Student: The target is a TraR/DksA family transcriptional regulator from Intrasporangiaceae.

Target sequence: MAKGTTKPTAAGVRAETLPVLPGEEPWTDAEVEEVRQQLLTSIESLTAEIATAEADLADLMRDFGQGAGDDEADSGAKQYERDHEIALTNSARTMLAEAREALERLDNGTFGVCDSCGGPIGKARLQFAPRVVLCVACKTKQERR

Starting minibinder: QPTAKELFASKEGLEALRAIKKAAKSNDDKELKKIARIYKKKFKKSKNPYERDFLLTLIETAKSLTGPNKEHLKSFEKQLKKLEAAQ

Tutor: Every structure and outcome here is a model's prediction, plausible but unverified by experiment.

Student: What does Y50→H do in the binder's fourth helix?

Tutor: It is predicted to be tolerated. Y50 hydrogen bonds to the backbone of the target's P22, while the shorter histidine finds no lasting partner. The binder's E60 also loses touch with the target's V132. That hydrogen bond seems dispensable, but nothing is gained, so the starting design remains the incumbent, the best so far and the basis for each new mutant.

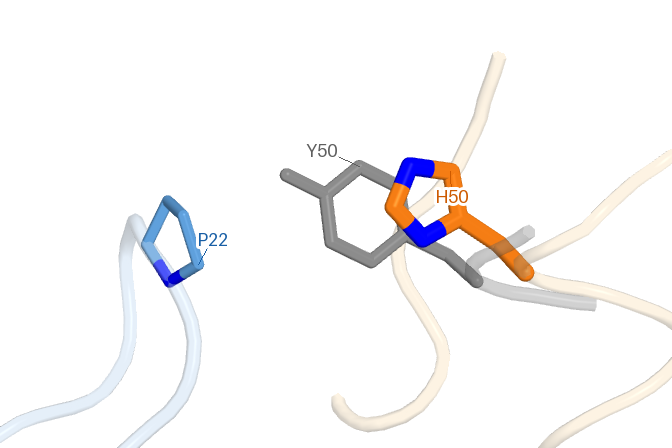
Y50→H beside the target's P22, with the old side chain in gray, the new one in orange and target residues in blue. Each close-up shows one of several predicted models, with close polar atoms joined by dashes; the text counts only contacts that most of the models share.

Student: What about L17→Q, in the binder's second helix?

Tutor: This change is predicted to be damaging. Leucine rests against the target's F128, and with glutamine the model cannot place the binder reliably. A polar amide is probably a poor partner for that hydrophobic ring.

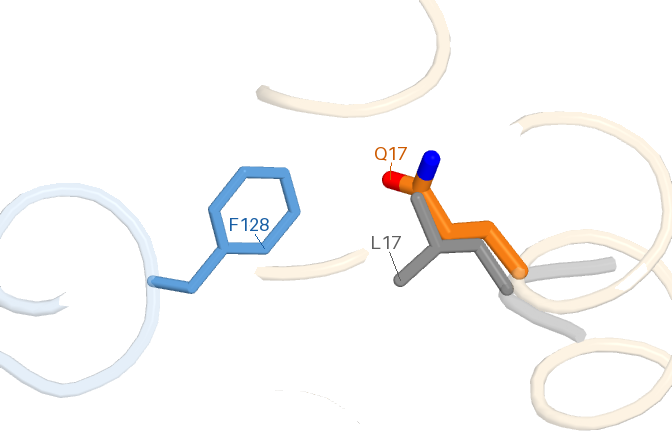
L17→Q next to the target's F128.

Student: And F76→R, in its fifth helix?

Tutor: That mutant is predicted to bind more weakly. F76 also lies against the target's F128, and arginine leaves the binding arrangement uncertain. The likely cost is trading a contact between aromatic rings for a charged group that prefers water.

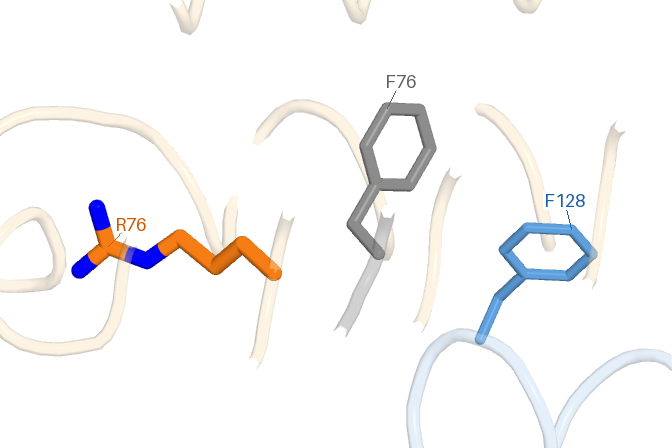
F76→R laid onto the earlier design's pose, with the target's F128.

Student: Further along that helix, how does K82→M fare?

Tutor: It is predicted to be harmless. Lysine lies along the target's E34 and forms a salt bridge with it, whereas neutral methionine only grazes it. The charge pair appears optional, though with no gain the incumbent keeps lysine.

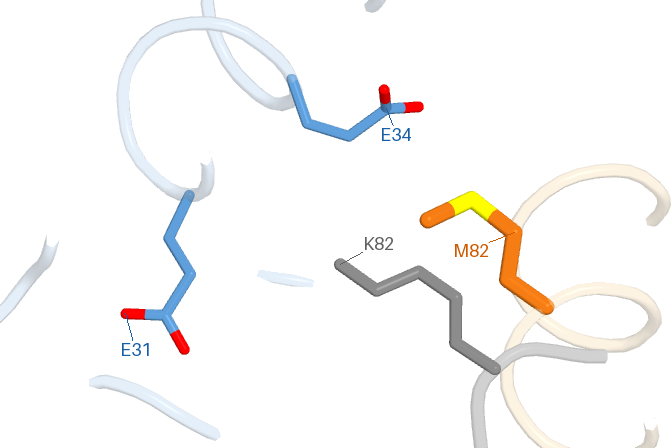
K82→M with the target's E31 and E34.

Student: What happens with T61→M in the binder's fourth helix?

Tutor: The modelled interaction stays about the same. Threonine scarcely reaches the target's F128, while the longer methionine settles against both F128 and A129. Elsewhere, the binder's E60 and N69 lose contact with the target's V132 and L46 respectively, and its H72 loses a hydrogen bond to the target's Q38. Gains and losses may cancel, and threonine stays.

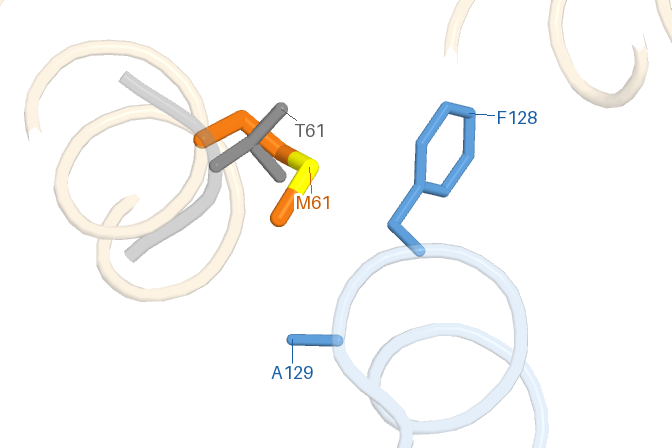
T61→M beside the target's F128 and A129.

Student: And D53→W, in the same helix?

Tutor: It is predicted to destabilize the complex. D53 touches the target's V136 and sits near its E24, another negative charge. Tryptophan removes that pairing of like charges, yet no dependable bound structure emerges. Its double ring may be too large for the space.

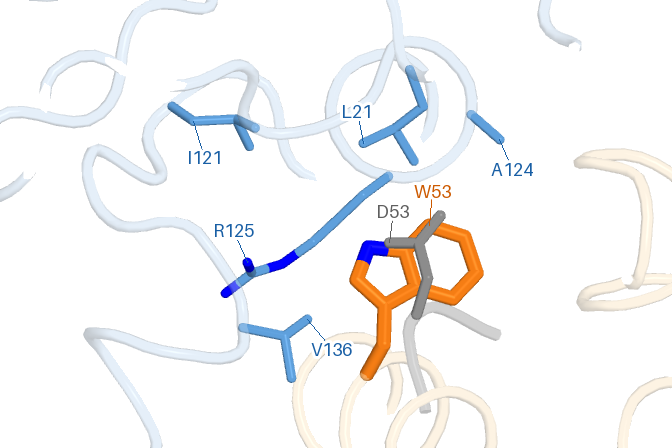
D53→W among the target's L21, I121, A124, R125 and V136.

Student: What does E71→R do in the binder's fifth helix?

Tutor: The modelled interaction gets weaker. Glutamate sits against T41 and S45 on a target helix, and with arginine the binder's placement becomes doubtful. Either the extra length or the reversed charge could be responsible.

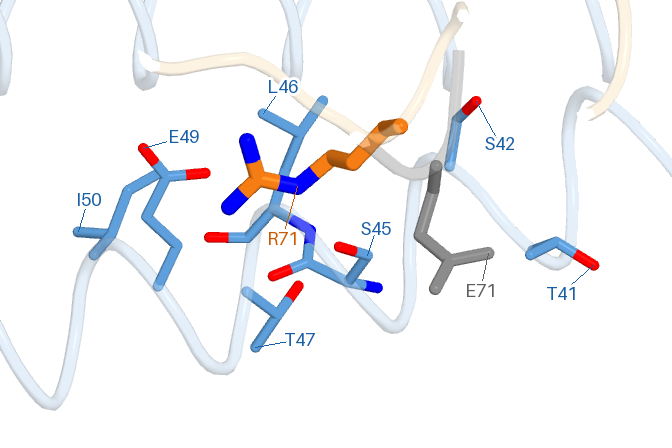
E71→R laid onto the earlier design's pose, near target residues including T41, S45 and E49.

Student: Back at binder position 82, what about K82→Q?

Tutor: This one is predicted to be harmful. Glutamine cannot make lysine's salt bridge to the target's E34, and the model settles on no convincing complex. Methionine gives up the same bridge harmlessly, however, so the lost charge alone doesn't explain the result.

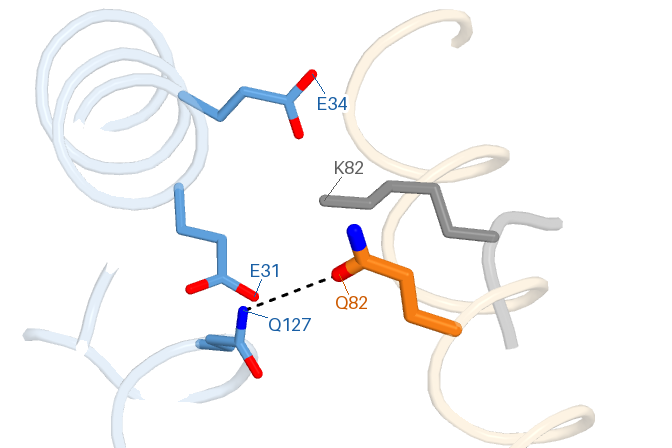
K82→Q with the target's E31, E34 and Q127.

Student: How does the binder respond to D53→N?

Tutor: It is predicted to bind more tightly. Asparagine keeps the contact with the target's V136, adds one with its L21, and no longer holds a negative charge near its E24. Since tryptophan is also neutral but does poorly, the benefit plausibly comes from easing repulsion while keeping nearly the same size. This mutant becomes the incumbent.

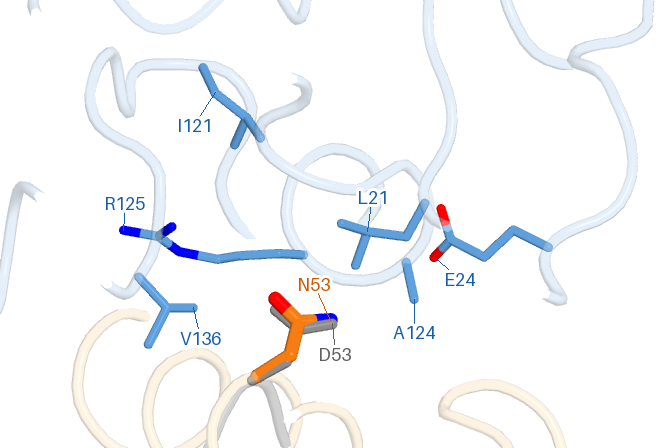
D53→N among target residues including L21, E24 and V136.

Student: With N53 in place, what does I59→V do in the same helix?

Tutor: Predicted binding is essentially unchanged. Neither side chain keeps up a contact with the target, so trimming one carbon probably matters little. A salt bridge appears between the binder's K40 and the target's E143 without evident benefit, and the change is not kept.

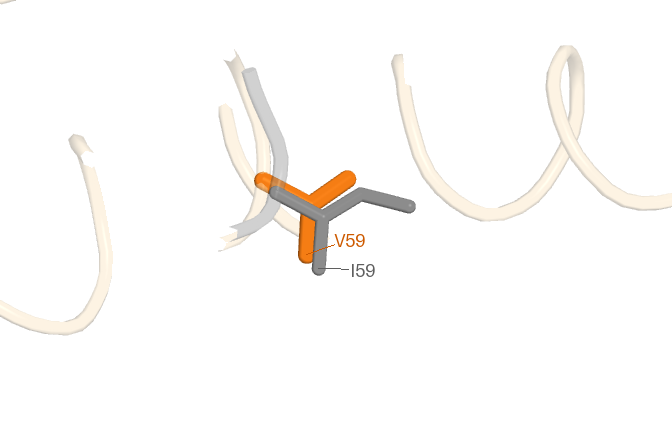
I59→V, with no target residue close enough to be drawn.

Student: And E60→G, one residue along?

Tutor: That is predicted to be severely damaging. E60 forms a salt bridge with the target's R125 and leans on its V132. Glycine has no side chain for either job, and the mutant has no trustworthy docked position. Glycine's flexibility may also loosen the helix.

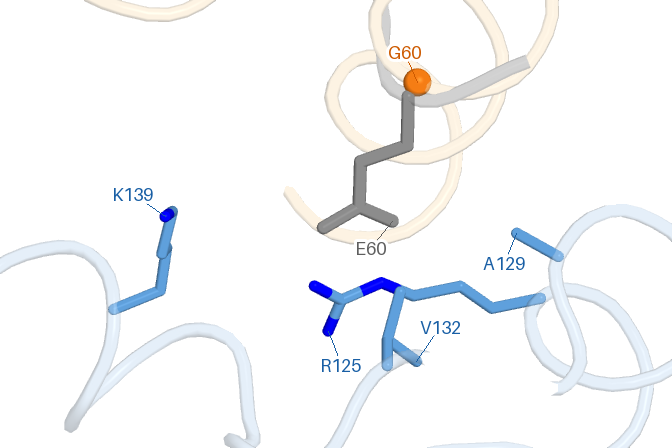
E60→G with the target's R125, A129, V132 and K139.

Student: What about L17→I in the binder's second helix?

Tutor: The mutant is predicted to bind more weakly than the incumbent. Isoleucine still meets the target's F128, as leucine does, but the hydrogen bond from the binder's H72 to the target's Q38 disappears. Branching nearer the backbone might shift the fit. Taken with the glutamine result, this suggests that both shape and hydrophobicity matter here.

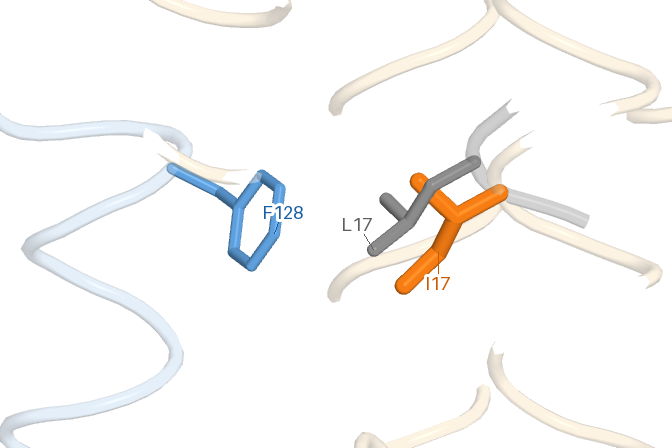
L17→I next to the target's F128.

Student: How does E60→D in the binder compare with the incumbent?

Tutor: It is predicted to be harmful, though less so than glycine. Aspartate retains both the salt bridge to the target's R125 and the contact with its V132, so the contacts don't account for the drop. Being one carbon shorter, it may reach them with poorer geometry, and it generally suits helices less well.

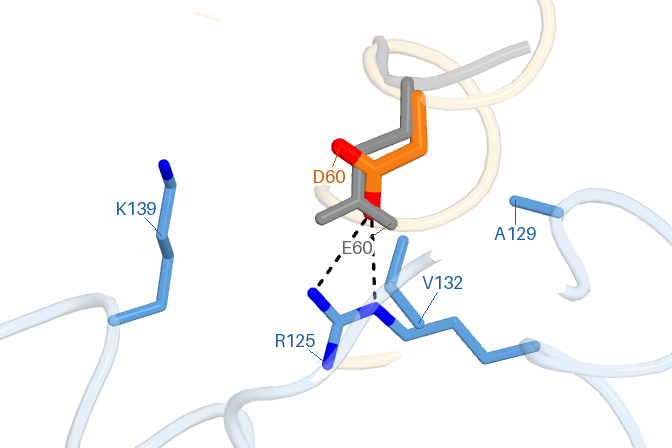
E60→D with the target's R125, A129, V132 and K139.

Student: And E60→Y?

Tutor: Tyrosine is predicted to destabilize the complex greatly, and where the binder sits becomes unclear. A neutral ring cannot replace glutamate's charge pairing with the target's R125, and its bulk may crowd the surface around the target's V132.

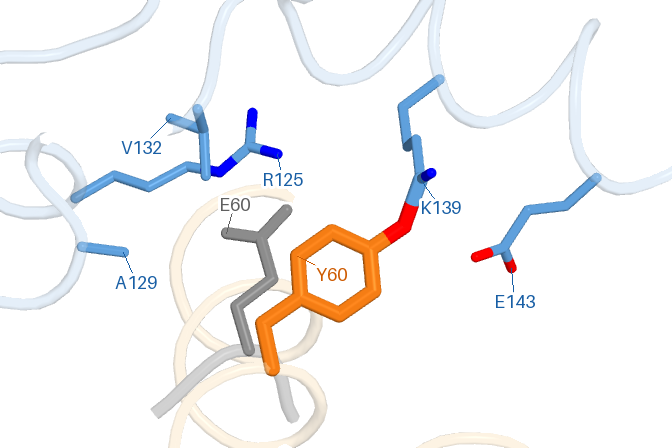
E60→Y near target residues including R125, V132 and E143.

Student: What does E60→P do?

Tutor: The modelled interaction gets much weaker, with no reliable arrangement of the two chains. Proline offers no negative charge to the target's R125, and it lacks the backbone hydrogen used in helical bonding, so it may distort the fourth helix too. The incumbent keeps glutamate.

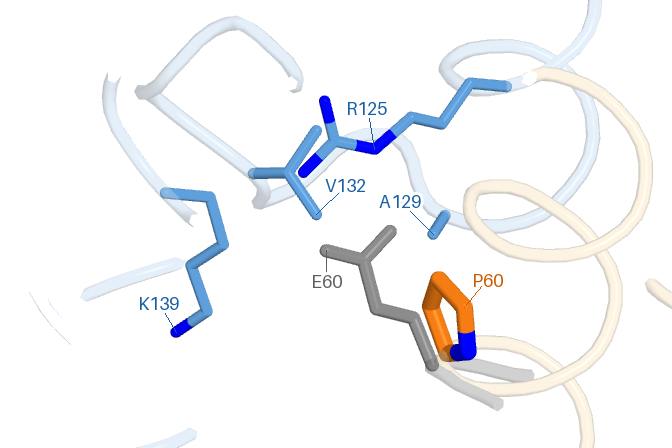
E60→P laid onto the earlier design's pose, with the target's R125, A129, V132 and K139.

Student: In the binder's first helix, what happens with F8→L?

Tutor: This change is predicted to be highly advantageous. Phenylalanine presses against the target's A124 and F128, whereas leucine only brushes them, so the contacts don't explain the gain. One possibility is that a smaller hydrophobic side chain lets the surrounding helices settle more comfortably. The mutant, carrying L8 and N53, is now the incumbent.

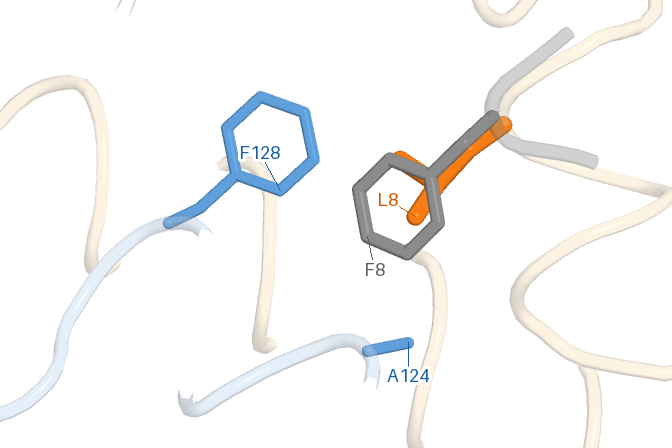
F8→L beside the target's A124 and F128.

Student: And S64→E in the binder's fourth helix?

Tutor: It is predicted to stabilize the complex. Serine hardly reaches the target's F128 and R131, but glutamate forms a salt bridge with R131, which lies in a loop. The binder's N53 also gains contact with the target's R125, while its S75 loses a hydrogen bond to the target's Q38. The new charge pair likely outweighs that loss, and E64 joins the incumbent.

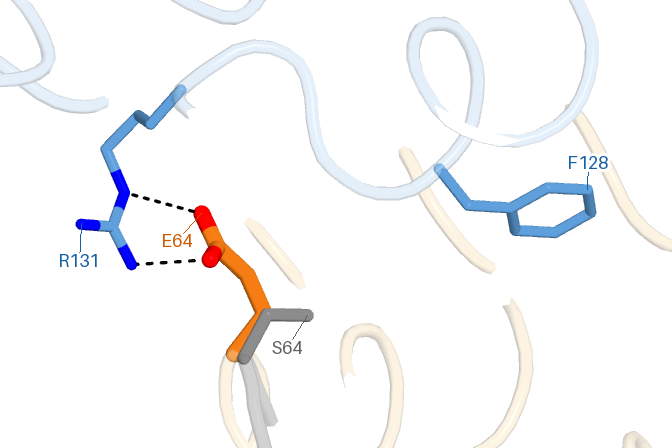
S64→E with the target's F128 and R131.

Student: What about A4→H, near the start of the binder?

Tutor: It is predicted to be damaging. Alanine only skims the target's A124, while histidine lies against both A124 and R125, and the binder's N53 loses its own contact with that arginine. The ring may be disturbing R125, so the added contact could cost more than it brings.

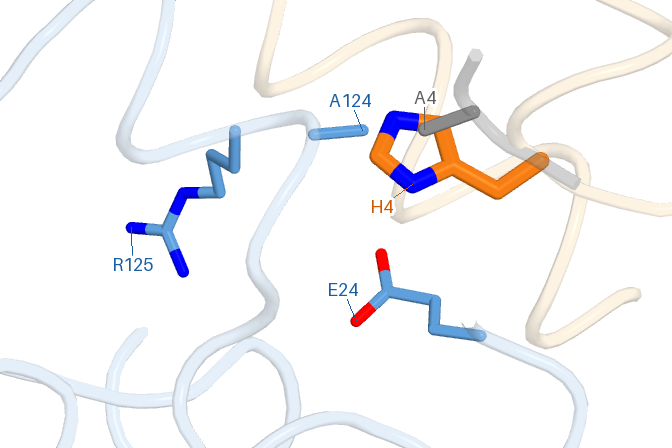
A4→H with the target's E24, A124 and R125.

Student: How does E71→L fare in the binder's fifth helix?

Tutor: It is predicted to be tolerated. Glutamate touches the target's T41 and S45, and leucine shifts to S45 and L46. The binder's E64 gains contact with the target's A129, and its H72 hydrogen bonds to the target's S42, but there is no net advantage and the incumbent stands. Negative charge seems unnecessary here, so arginine's trouble probably lies in its own length or positive charge.

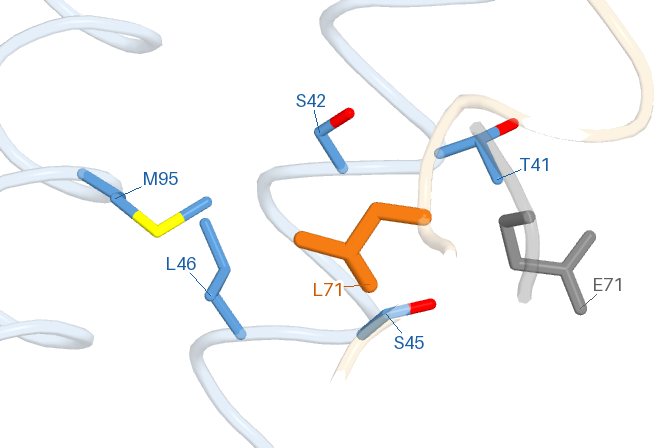
E71→L among the target's T41, S42, S45, L46 and M95.

Student: Which design comes out best overall?

Tutor: The one carrying F8→L, D53→N and S64→E, which is predicted to bind far more tightly than the starting design, with a confidently modelled interface.

Its sequence is: QPTAKELLASKEGLEALRAIKKAAKSNDDKELKKIARIYKKKFKKSKNPYERNFLLTLIETAKELTGPNKEHLKSFEKQLKKLEAAQ

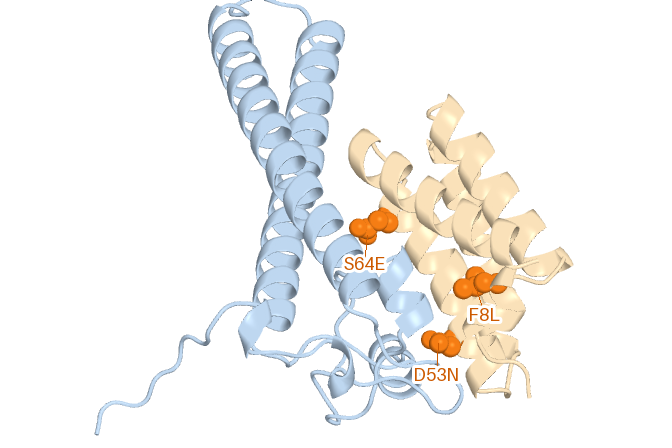
The whole final complex, with the target in pale blue, the binder in pale orange and the side chains that differ from the start as orange spheres.

Student: So what does this target want from a binder?

Tutor: The predictions favor a well-fitted, largely hydrophobic surround for the target's F128, supplied by the binder's L17, T57, T61, F76 and L83. Leucine is preferred at 17 and phenylalanine at 76, while nearby position 8 does much better with leucine than with phenylalanine.

They also favor glutamates at binder positions 60 and 64, paired with the target's R125 and R131. Position 60 is the most sensitive of those tried, and even aspartate falls short. Position 53, near the target's E24, is best served by small, neutral asparagine. The binder's F43, R52 and L56 cover the target helix around V136 and T140, and its H72 and Q79 hydrogen bond to the target's Q38 and E34, though no mutant tests these directly.

Binder positions 50, 59, 61, 71 and 82 each accept a replacement, but arginine at 71 and glutamine at 82 are disfavored. Beyond those, the predictions argue against polar or charged side chains at 17 and 76, bulky rings at 4 and 53, and above all giving up the glutamate at 60.